Biochemist: The target is a cyclase family protein, and the starting design is a 65-residue minibinder.

Target sequence: MKYDLTIQVDMCLMEQWLSTQENRHLATGHVGTHLDTYEKSVIPLDYITCPGILWDISNIAENREIALSDIEDLNIPENAFLLIRTGRSEREKYGTVDYFREHPQLSNELIQWLSNKPLRFLGIDCSGIRRGKEHEPADRLLEKHGIFVIENLSGLNQLLDADVFQVYTLWFDDPVATGLRCKVVADIGEK

Starting design: MKKTAEEVVKEAKEAFEDMDENEVFEYGFALFGLDPSFLNKLQKGPTKEEKEQVIIDHYEKVLSN

Predicted starting complex, target first:
């Protein structure tokens, strides 16, 4: 079975936006499900296919910052796409004030620990791993280790019963953008 | 209960504290991006604070009509 983890953005809104773009540098790749590329790194094509693992923190994410101690016996495979389920996108509609306000956060200790893991992507179902001014530095830290943050994932509850699965991620390169819209699909198989 | 323009603006300003510049754009785009004049102003604001002000000004314009 394949699950589309990409958030839907209103097609009329997207058509209006795209029809008015005169300068690709002003086009924001930070709308909807996207990769953050503040260091403007070129993402290796080998990253298109990754083993994926779900880390479900929806039982704590709305109540407190996620600590390193919360990541217990998670066995992260080599070259992994770590999918972090906070549950925010399941409760709040993308683009609303409540989707953004007080969104879940990972602790700086946890982010530092993750930066040294054999990860390719760190995906989350809210608008960032840190809030406000802390957002970009956190993404840059991971990117400098070859780990790209993917924000605004949806439908992660569909993967709750999956073990390790395959994740397909596709993007269009843009050397001046700090965010790249992307398509993310999980294939849990039926075996 | 019906929210006043003042209540909506206050709520947005509180939420801006949790957003970075790109999230402020995402918020404004989702709200008013079908208005070409608004979208042009939102895209050209060089700072987070300027994008925030574009959103606030448009809220006040739309909700006072």
């Amino acid at each position: 079975m394949k699950y589309d983890l990409t958030i839907q953005v209103d097609m009329c809104l997207m058509e209006q936006w795209l029809s008015t773009q005169e300068n690709r540098h002003l086009a924001t790749g930070h709308v909807g499900t996207h990769l953050d590329t503040y260091e403007k790194s070129v993402i290796p094509l080998d990253y298109i296919t990754c083993p994926g693992i779900l880390w479900d923190i929806s039982n704590i994410a709305e109540n407190r910052e996620i600590a390193l101690s919360d990541i217990e016996d998670l066995n992260i495979p080599e070259n992994a796409f770590l999918l972090i389920r906070t549950g925010r996108s399941e409760r709040e509609k993308y683009g609303t004030v409540d989707y953004f306000r007080e969104h879940p956060q990972l602790s700086n200790e946890l982010i530092q620990w993750l930066s040294n893991k054999p990860l390719r992507f760190l995906g989350i179902d809210c608008s960032g791993i840190r809030r406000g001014k802390e957002h970009e530095p956190a993404d840059r830290l991971l990117e400098k280790h070859g780990i790209f943050v993917i924000e605004n994932l949806s439908g992660l509850n569909q993967l709750l019963d999956a073990d390790v699965f395959q994740v397909y991620t596709l993007w269009f390169d843009d050397p001046v953008a700090t965010g790249l819209r992307c398509k993310v699909v999980a294939d849990i198989g039926e075996k | 209960m019906k929210k006043t323009a003042e209540e909506v603006v206050k709520e947005a300003k509180e939420a801006f504290e949790d957003m970075d510049e790109n999230e402020v754009f995402e918020y404004g785009f989702a709200l008013f991006g079908l208005d070409p004049s608004f979208l042009n102003k939102l895209q050209k604001g060089p700072t987070k604070e300027e994008k925030e002000q574009v959103i606030i000004d448009h809220y006040e314009k739309v909700l006072s009509n």

How does the binder sit?

Structural biologist: Every structure and binding outcome here comes from computation, not measurement. Binder helix 2 lies at the centre, its Phe25, Tyr27 and Phe29 against hydrophobic target residues, including Val31, Phe100 and Met14. Its Asn22, Glu23 and Glu26 supply hydrogen bonds. To either side, helix 1 meets target Arg101 and helix 3 meets target Trp17.

Biochemist: Does Phe25Tyr reduce binding to the target?

Structural biologist: Yes, it reduces predicted binding. Binder Phe25 rests against target Val31, whereas the mutant has no reliable placement. The added hydroxyl may land in greasy surroundings, where it would shed water without finding a hydrogen-bond partner. The starting design stays.

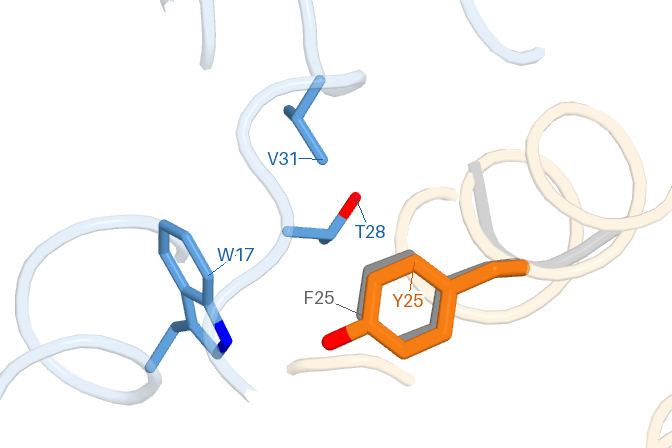
Phe25Tyr overlaid on the earlier pose near target Trp17, Thr28 and Val31, with the old side chain gray, the new one orange and target residues blue. Each close-up shows one of several predicted models, with close polar atoms joined by dashes; the discussion ignores those that don't recur across predictions.

Biochemist: Compare Ala30Phe with the starting design: which binds more tightly?

Structural biologist: The starting design is predicted to. Binder Ala30 sits against target Gly95, and with phenylalanine the binding arrangement becomes uncertain. A methyl group facing glycine lets a helix approach the target backbone closely, so there is probably no room for a ring.

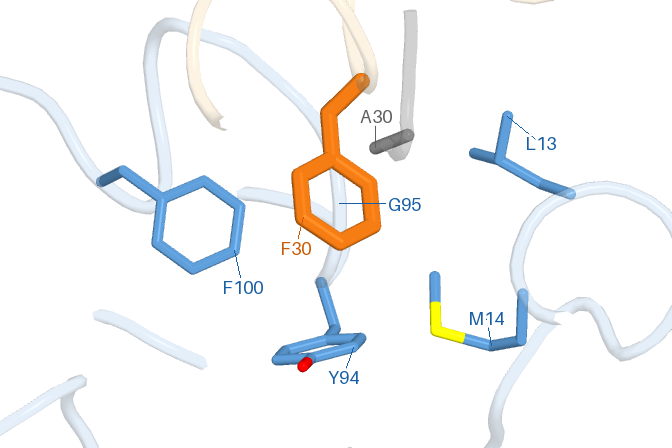
Ala30Phe beside target Leu13, Met14, Tyr94, Gly95 and Phe100.

Biochemist: Is the mutant with Glu23Gln and Gly33Pro a stronger binder?

Structural biologist: Yes, far stronger in the prediction, and it becomes the best design so far. Binder Glu23 touches target Phe100 and hydrogen-bonds to Ser127 and His135. Gln23 bonds to both the side chain and backbone of Ser127 and leans on His135. Unlike a carboxylate, its amide can donate hydrogen bonds, which may suit this site.

Binder Pro33 only grazes target Leu13 and Met14, much as glycine grazes Leu13 and Gln16, but it could stiffen the loop. Binder Pro36 and Asn40 also gain contact with target Trp17, while some contacts elsewhere drop away. I can't divide the credit between the swaps.

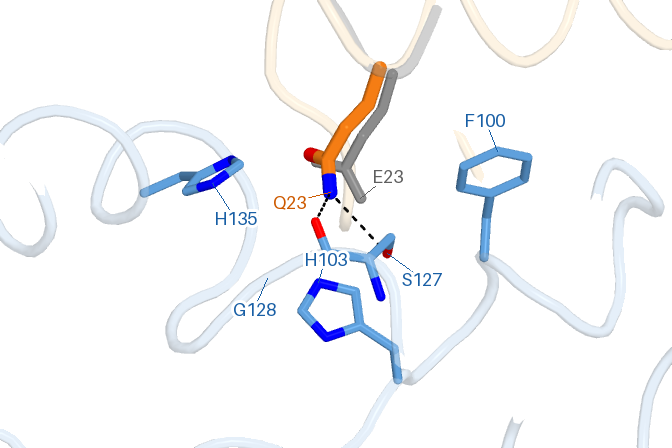
Glu23Gln among target Phe100, His103, Ser127, Gly128 and His135.

Biochemist: In your opinion, does Leu34Asn push affinity up or down?

Structural biologist: Up, by a large predicted margin, so it is carried forward. In the loop after helix 2, binder Leu34 lies against target Leu13. Asn34 scarcely reaches that residue, but binder Pro33 now settles onto it. Asparagine suits turns and tolerates water, so it may let the loop adopt a better shape, though the contacts alone hardly explain so large a gain.

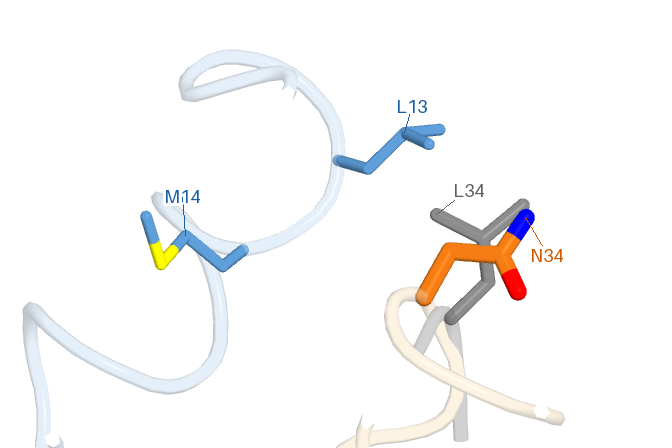
Leu34Asn near target Leu13 and Met14.

Biochemist: Does Leu31Gln reduce binding?

Structural biologist: No, it increases predicted binding and joins the best design so far. Binder Leu31, on helix 2, only brushes target Gly95, while Gln31 hydrogen-bonds to its backbone. The amide plausibly satisfies a polar group that leucine cannot. Elsewhere, binder Asn40 gains a bond to target Gln21, and binder Phe29 loses touch with target Thr28.

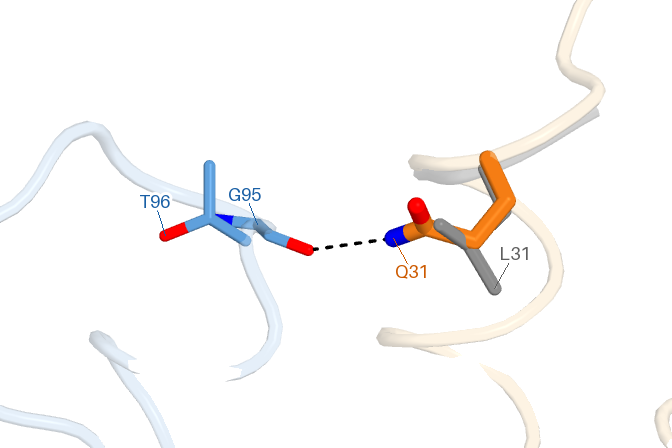
Leu31Gln beside target Gly95 and Thr96.

Biochemist: Which binds more tightly, the mutant with Asn22Asp and Pro36Ser or the best design so far?

Structural biologist: Neither; their predictions look equivalent, and the swaps aren't kept. Binder Asn22 hydrogen-bonds to target His30 and Tyr38. Asp22 keeps the Tyr38 bond but merely touches His30. On helix 3, Ser36 meets target Gln16 and Trp17 just as proline does. Binder Asn40 loses its bond to target Gln21, yet these similarly sized replacements apparently preserve enough of the fit.

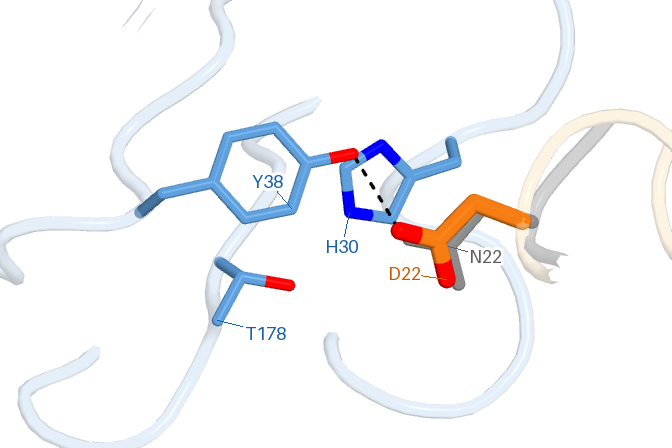
Asn22Asp with target His30, Tyr38 and Thr178.

Biochemist: Is the Phe29Trp mutant a stronger binder?

Structural biologist: No, it is expected to bind about as well, so Phe29 stays. The phenylalanine contacts target Met14 and Val31, and tryptophan reaches Val9 and Tyr94 too, while the bond from binder Asn40 to target Gln21 disappears. There seems to be room for a larger aromatic, but touching more residues brings no clear benefit.

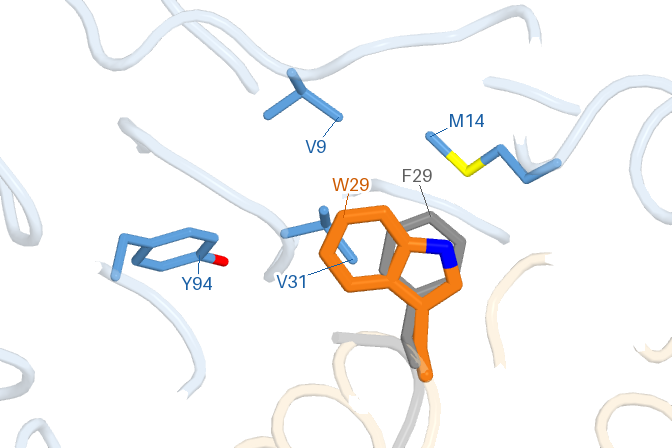
Phe29Trp among target Val9, Met14, Val31 and Tyr94.

Biochemist: Would you say Tyr27Gly moves affinity up or down?

Structural biologist: Sharply down, by prediction. Binder Tyr27 covers target Val97 and Phe100, and the mutant finds no convincing position. Glycine removes that hydrophobic cover and also tends to loosen helices, so either effect could contribute. Tyrosine stays.

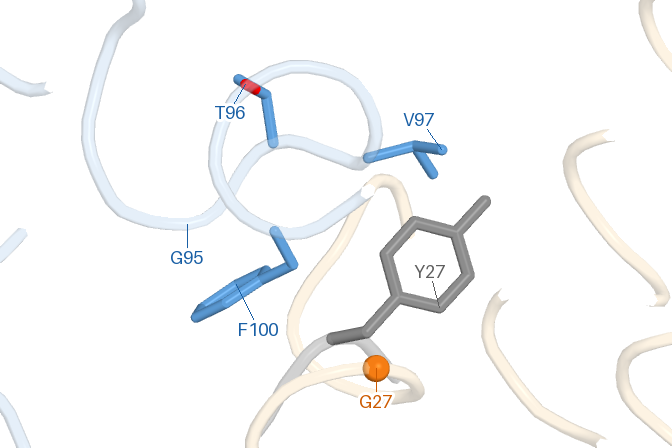
Tyr27Gly facing target Gly95, Thr96, Val97 and Phe100.

Biochemist: Do Ala15Asp and Leu39Phe together reduce binding?

Structural biologist: Yes, computed binding falls greatly, and both are dropped. Binder Ala15 nestles against target Arg101, and binder Leu39 against target Trp17. The mutant's placement is too uncertain to read new contacts. Aspartate beside arginine sounds attractive, but a snug site may not fit it, and phenylalanine might crowd the tryptophan. Either swap could be responsible.

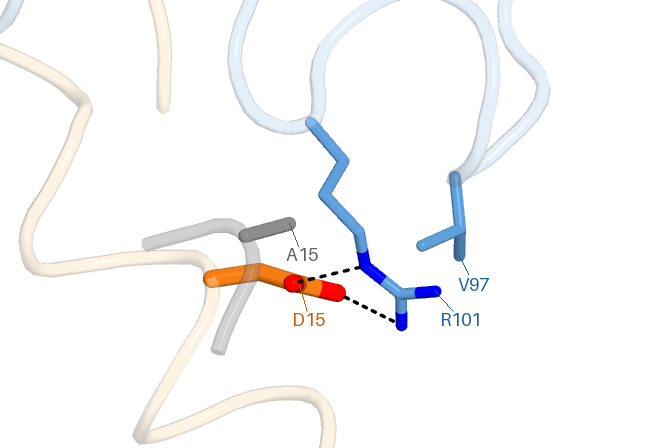
Ala15Asp near target Val97 and Arg101.

Biochemist: Between Ala12Ile and the best design so far, which binds more tightly?

Structural biologist: Neither, as modelled, so Ala12 remains. Both side chains only skim target Val97 from helix 1. Target Arg101 trades a salt bridge with binder Glu14 for one with binder Glu11, which also approaches the like-charged target Asp98. Binder Asn40 again loses its bond to target Gln21. The extra bulk seems to find little to grip.

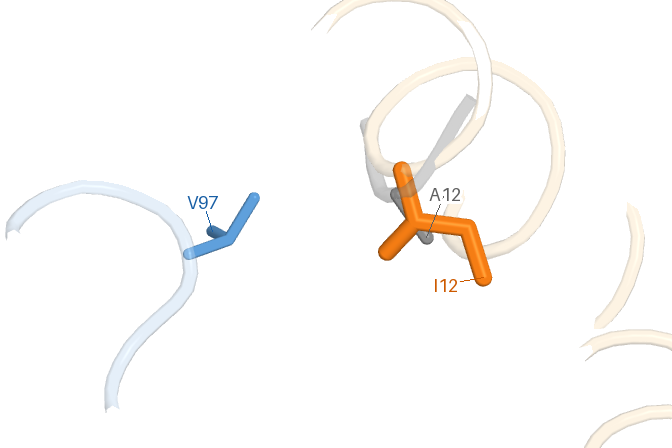
Ala12Ile next to target Val97.

Biochemist: Does combining Phe25Tyr with Tyr27Arg give a stronger binder?

Structural biologist: No, it is predicted to be far weaker, and neither is kept. Binder Phe25 now lies against target Trp17 and Val31, and binder Tyr27 against target Val97 and Phe100. No dependable arrangement emerges for the mutant. Both swaps add polarity at hydrophobic patches, a likely cost. Phe25Tyr alone hurts the starting design, but arginine's share isn't isolated.

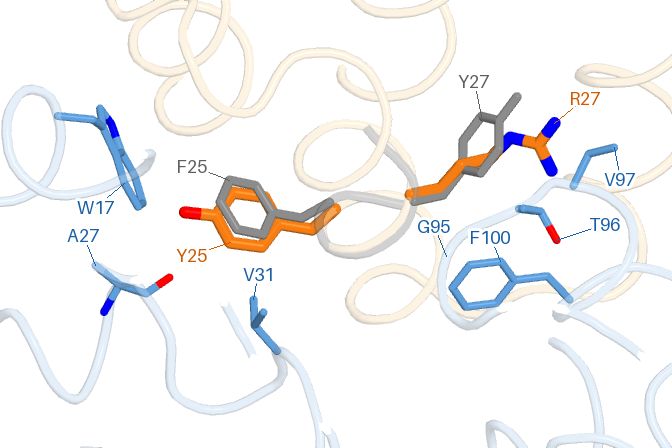
Phe25Tyr and Tyr27Arg overlaid on the earlier pose, near target Trp17, Val31, Val97 and Phe100.

Biochemist: What's your view of Glu14Tyr: affinity up or down?

Structural biologist: Neither direction, the prediction suggests, so Glu14 stays. On helix 1 it forms a salt bridge with target Arg101. Tyr14 instead lies along Arg101 and Glu102 and hydrogen-bonds to the latter, while binder Ala15 and Asp18 pick up contacts nearby. The new interactions may roughly repay the lost charge pair.

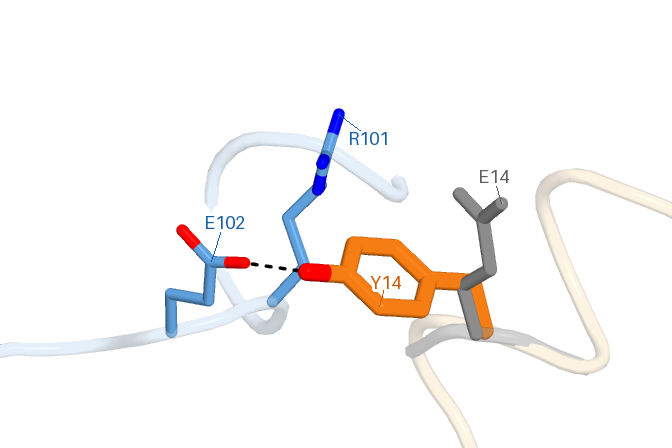
Glu14Tyr beside target Arg101 and Glu102.

Biochemist: Does Met19Gln reduce binding?

Structural biologist: Yes, the predicted loss is large, so methionine is retained. Binder Met19, in the loop before helix 2, rests on target Phe100. Gln19 does too, but binder Ala15 loses contact with target Arg101, and binder Asn40 its bond to target Gln21. An amide of similar length is probably a poor substitute for a greasy thioether against an aromatic ring. A contact can persist while its chemistry worsens.

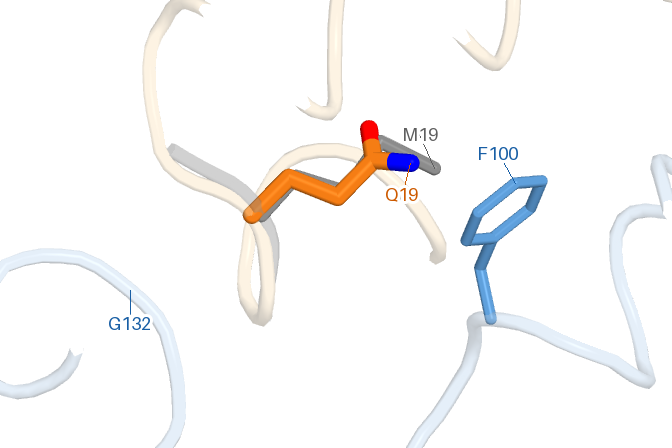
Met19Gln with target Phe100 and Gly132.

Biochemist: Set Gln23Thr against the best design so far. Which is tighter?

Structural biologist: Neither; predicted binding is about equal, and Gln23 stays. Threonine gives up glutamine's bonds to target Ser127 and its contact with His135, touching Phe100 instead. Binder Glu26 gains contact with target Val31, while binder Asn40 loses target Gln21. So the Ser127 bonds look dispensable. If position 23 contributes to the earlier gain, removing the negative charge may be what counts.

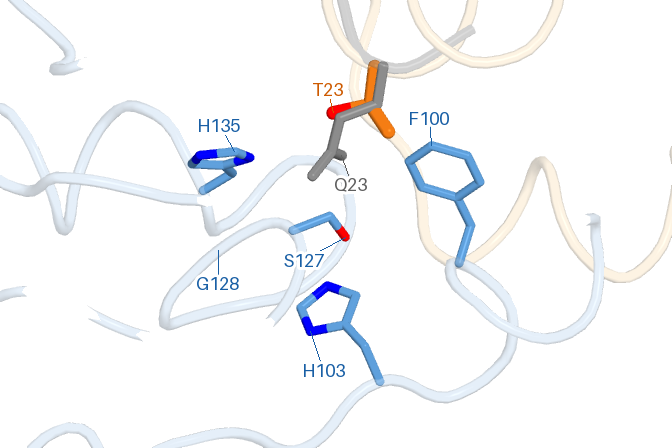
Gln23Thr among target Phe100, His103, Ser127 and His135.

Biochemist: Is the mutant carrying Ala15Gln and Gln23His a stronger binder?

Structural biologist: No, it is much weaker as modelled, and is set aside. Binder Gln15 keeps alanine's contact with target Arg101 and adds a bond to the Val97 backbone. Binder His23 keeps the bond to the target Ser127 backbone, loses the one to its side chain, and bonds to His135.

Nearby, binder Glu14 loses its salt bridge to target Arg101. Binder Asp18 loses its bond to the target Glu102 backbone and nears that residue's negative charge, though it gains a salt bridge with target Arg131. Binder Pro33 also slips off target Leu13. Bulk at position 15 may displace helix 1, but histidine could share the blame.

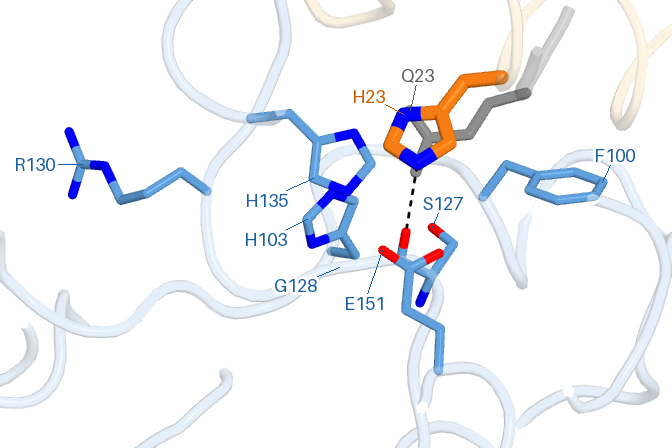
Gln23His near target Phe100, His103, Ser127, His135 and Glu151.

Biochemist: Which way do you think Glu26Arg with Pro33Asp pushes affinity?

Structural biologist: Far down in the prediction, so neither is kept. Binder Glu26 hydrogen-bonds to target Tyr94 and Asn152 and lies against Tyr94 and Phe100, while binder Pro33 touches target Leu13. The mutant cannot be placed with confidence. Arginine is longer, oppositely charged and unable to accept those bonds, and aspartate may cost the loop its stiffness and hydrophobic contact. Their effects can't be separated.

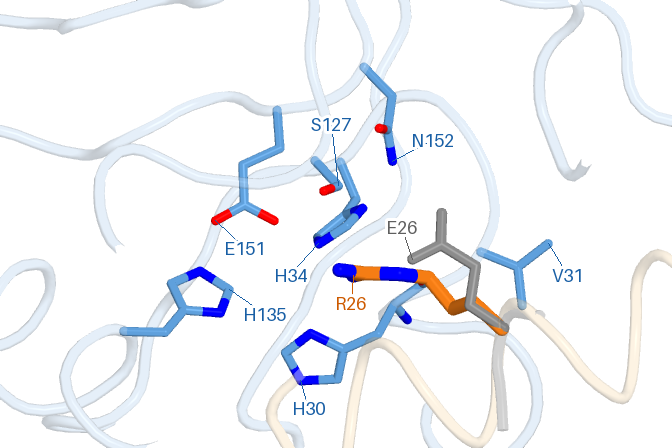
Glu26Arg overlaid on the earlier pose, near target His30, Val31, His34, Glu151 and Asn152.

Biochemist: Which design is best overall?

Structural biologist: The one carrying Glu23Gln, Leu31Gln, Gly33Pro and Leu34Asn. It is predicted to bind far better than the start, with a confidently modelled interface.

Final design: MKKTAEEVVKEAKEAFEDMDENQVFEYGFAQFPNDPSFLNKLQKGPTKEEKEQVIIDHYEKVLSN

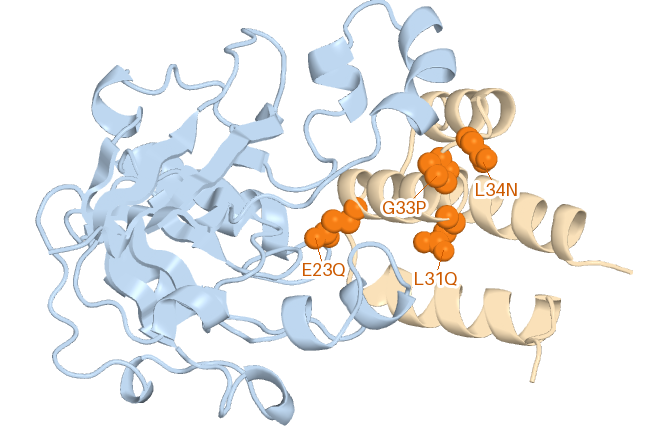
The whole final complex, with the target pale blue, the binder pale orange and side chains that differ from the start as orange spheres.

Biochemist: What does this target want from a binder?

Structural biologist: The predictions favor a hydrophobic centre: binder Met19 and Tyr27 on target Phe100, binder Phe25 on target Trp17 and Val31, and phenylalanine or tryptophan at binder position 29. Around it, they favor Gln31 bonding to the target Gly95 backbone, neutral glutamine or threonine at binder position 23, and a loop with Pro33 and Asn34. Binder positions 12, 14, 22 and 36 tolerate the alternatives tried.

They also favor keeping binder Ala15 small, Leu39 aliphatic and Glu26 able to accept bonds from target Tyr94 and Asn152, though that evidence comes from paired swaps. The things to avoid, by these predictions, are bulk at binder position 30, added polarity at 19 or 25, and stripping the ring from 27.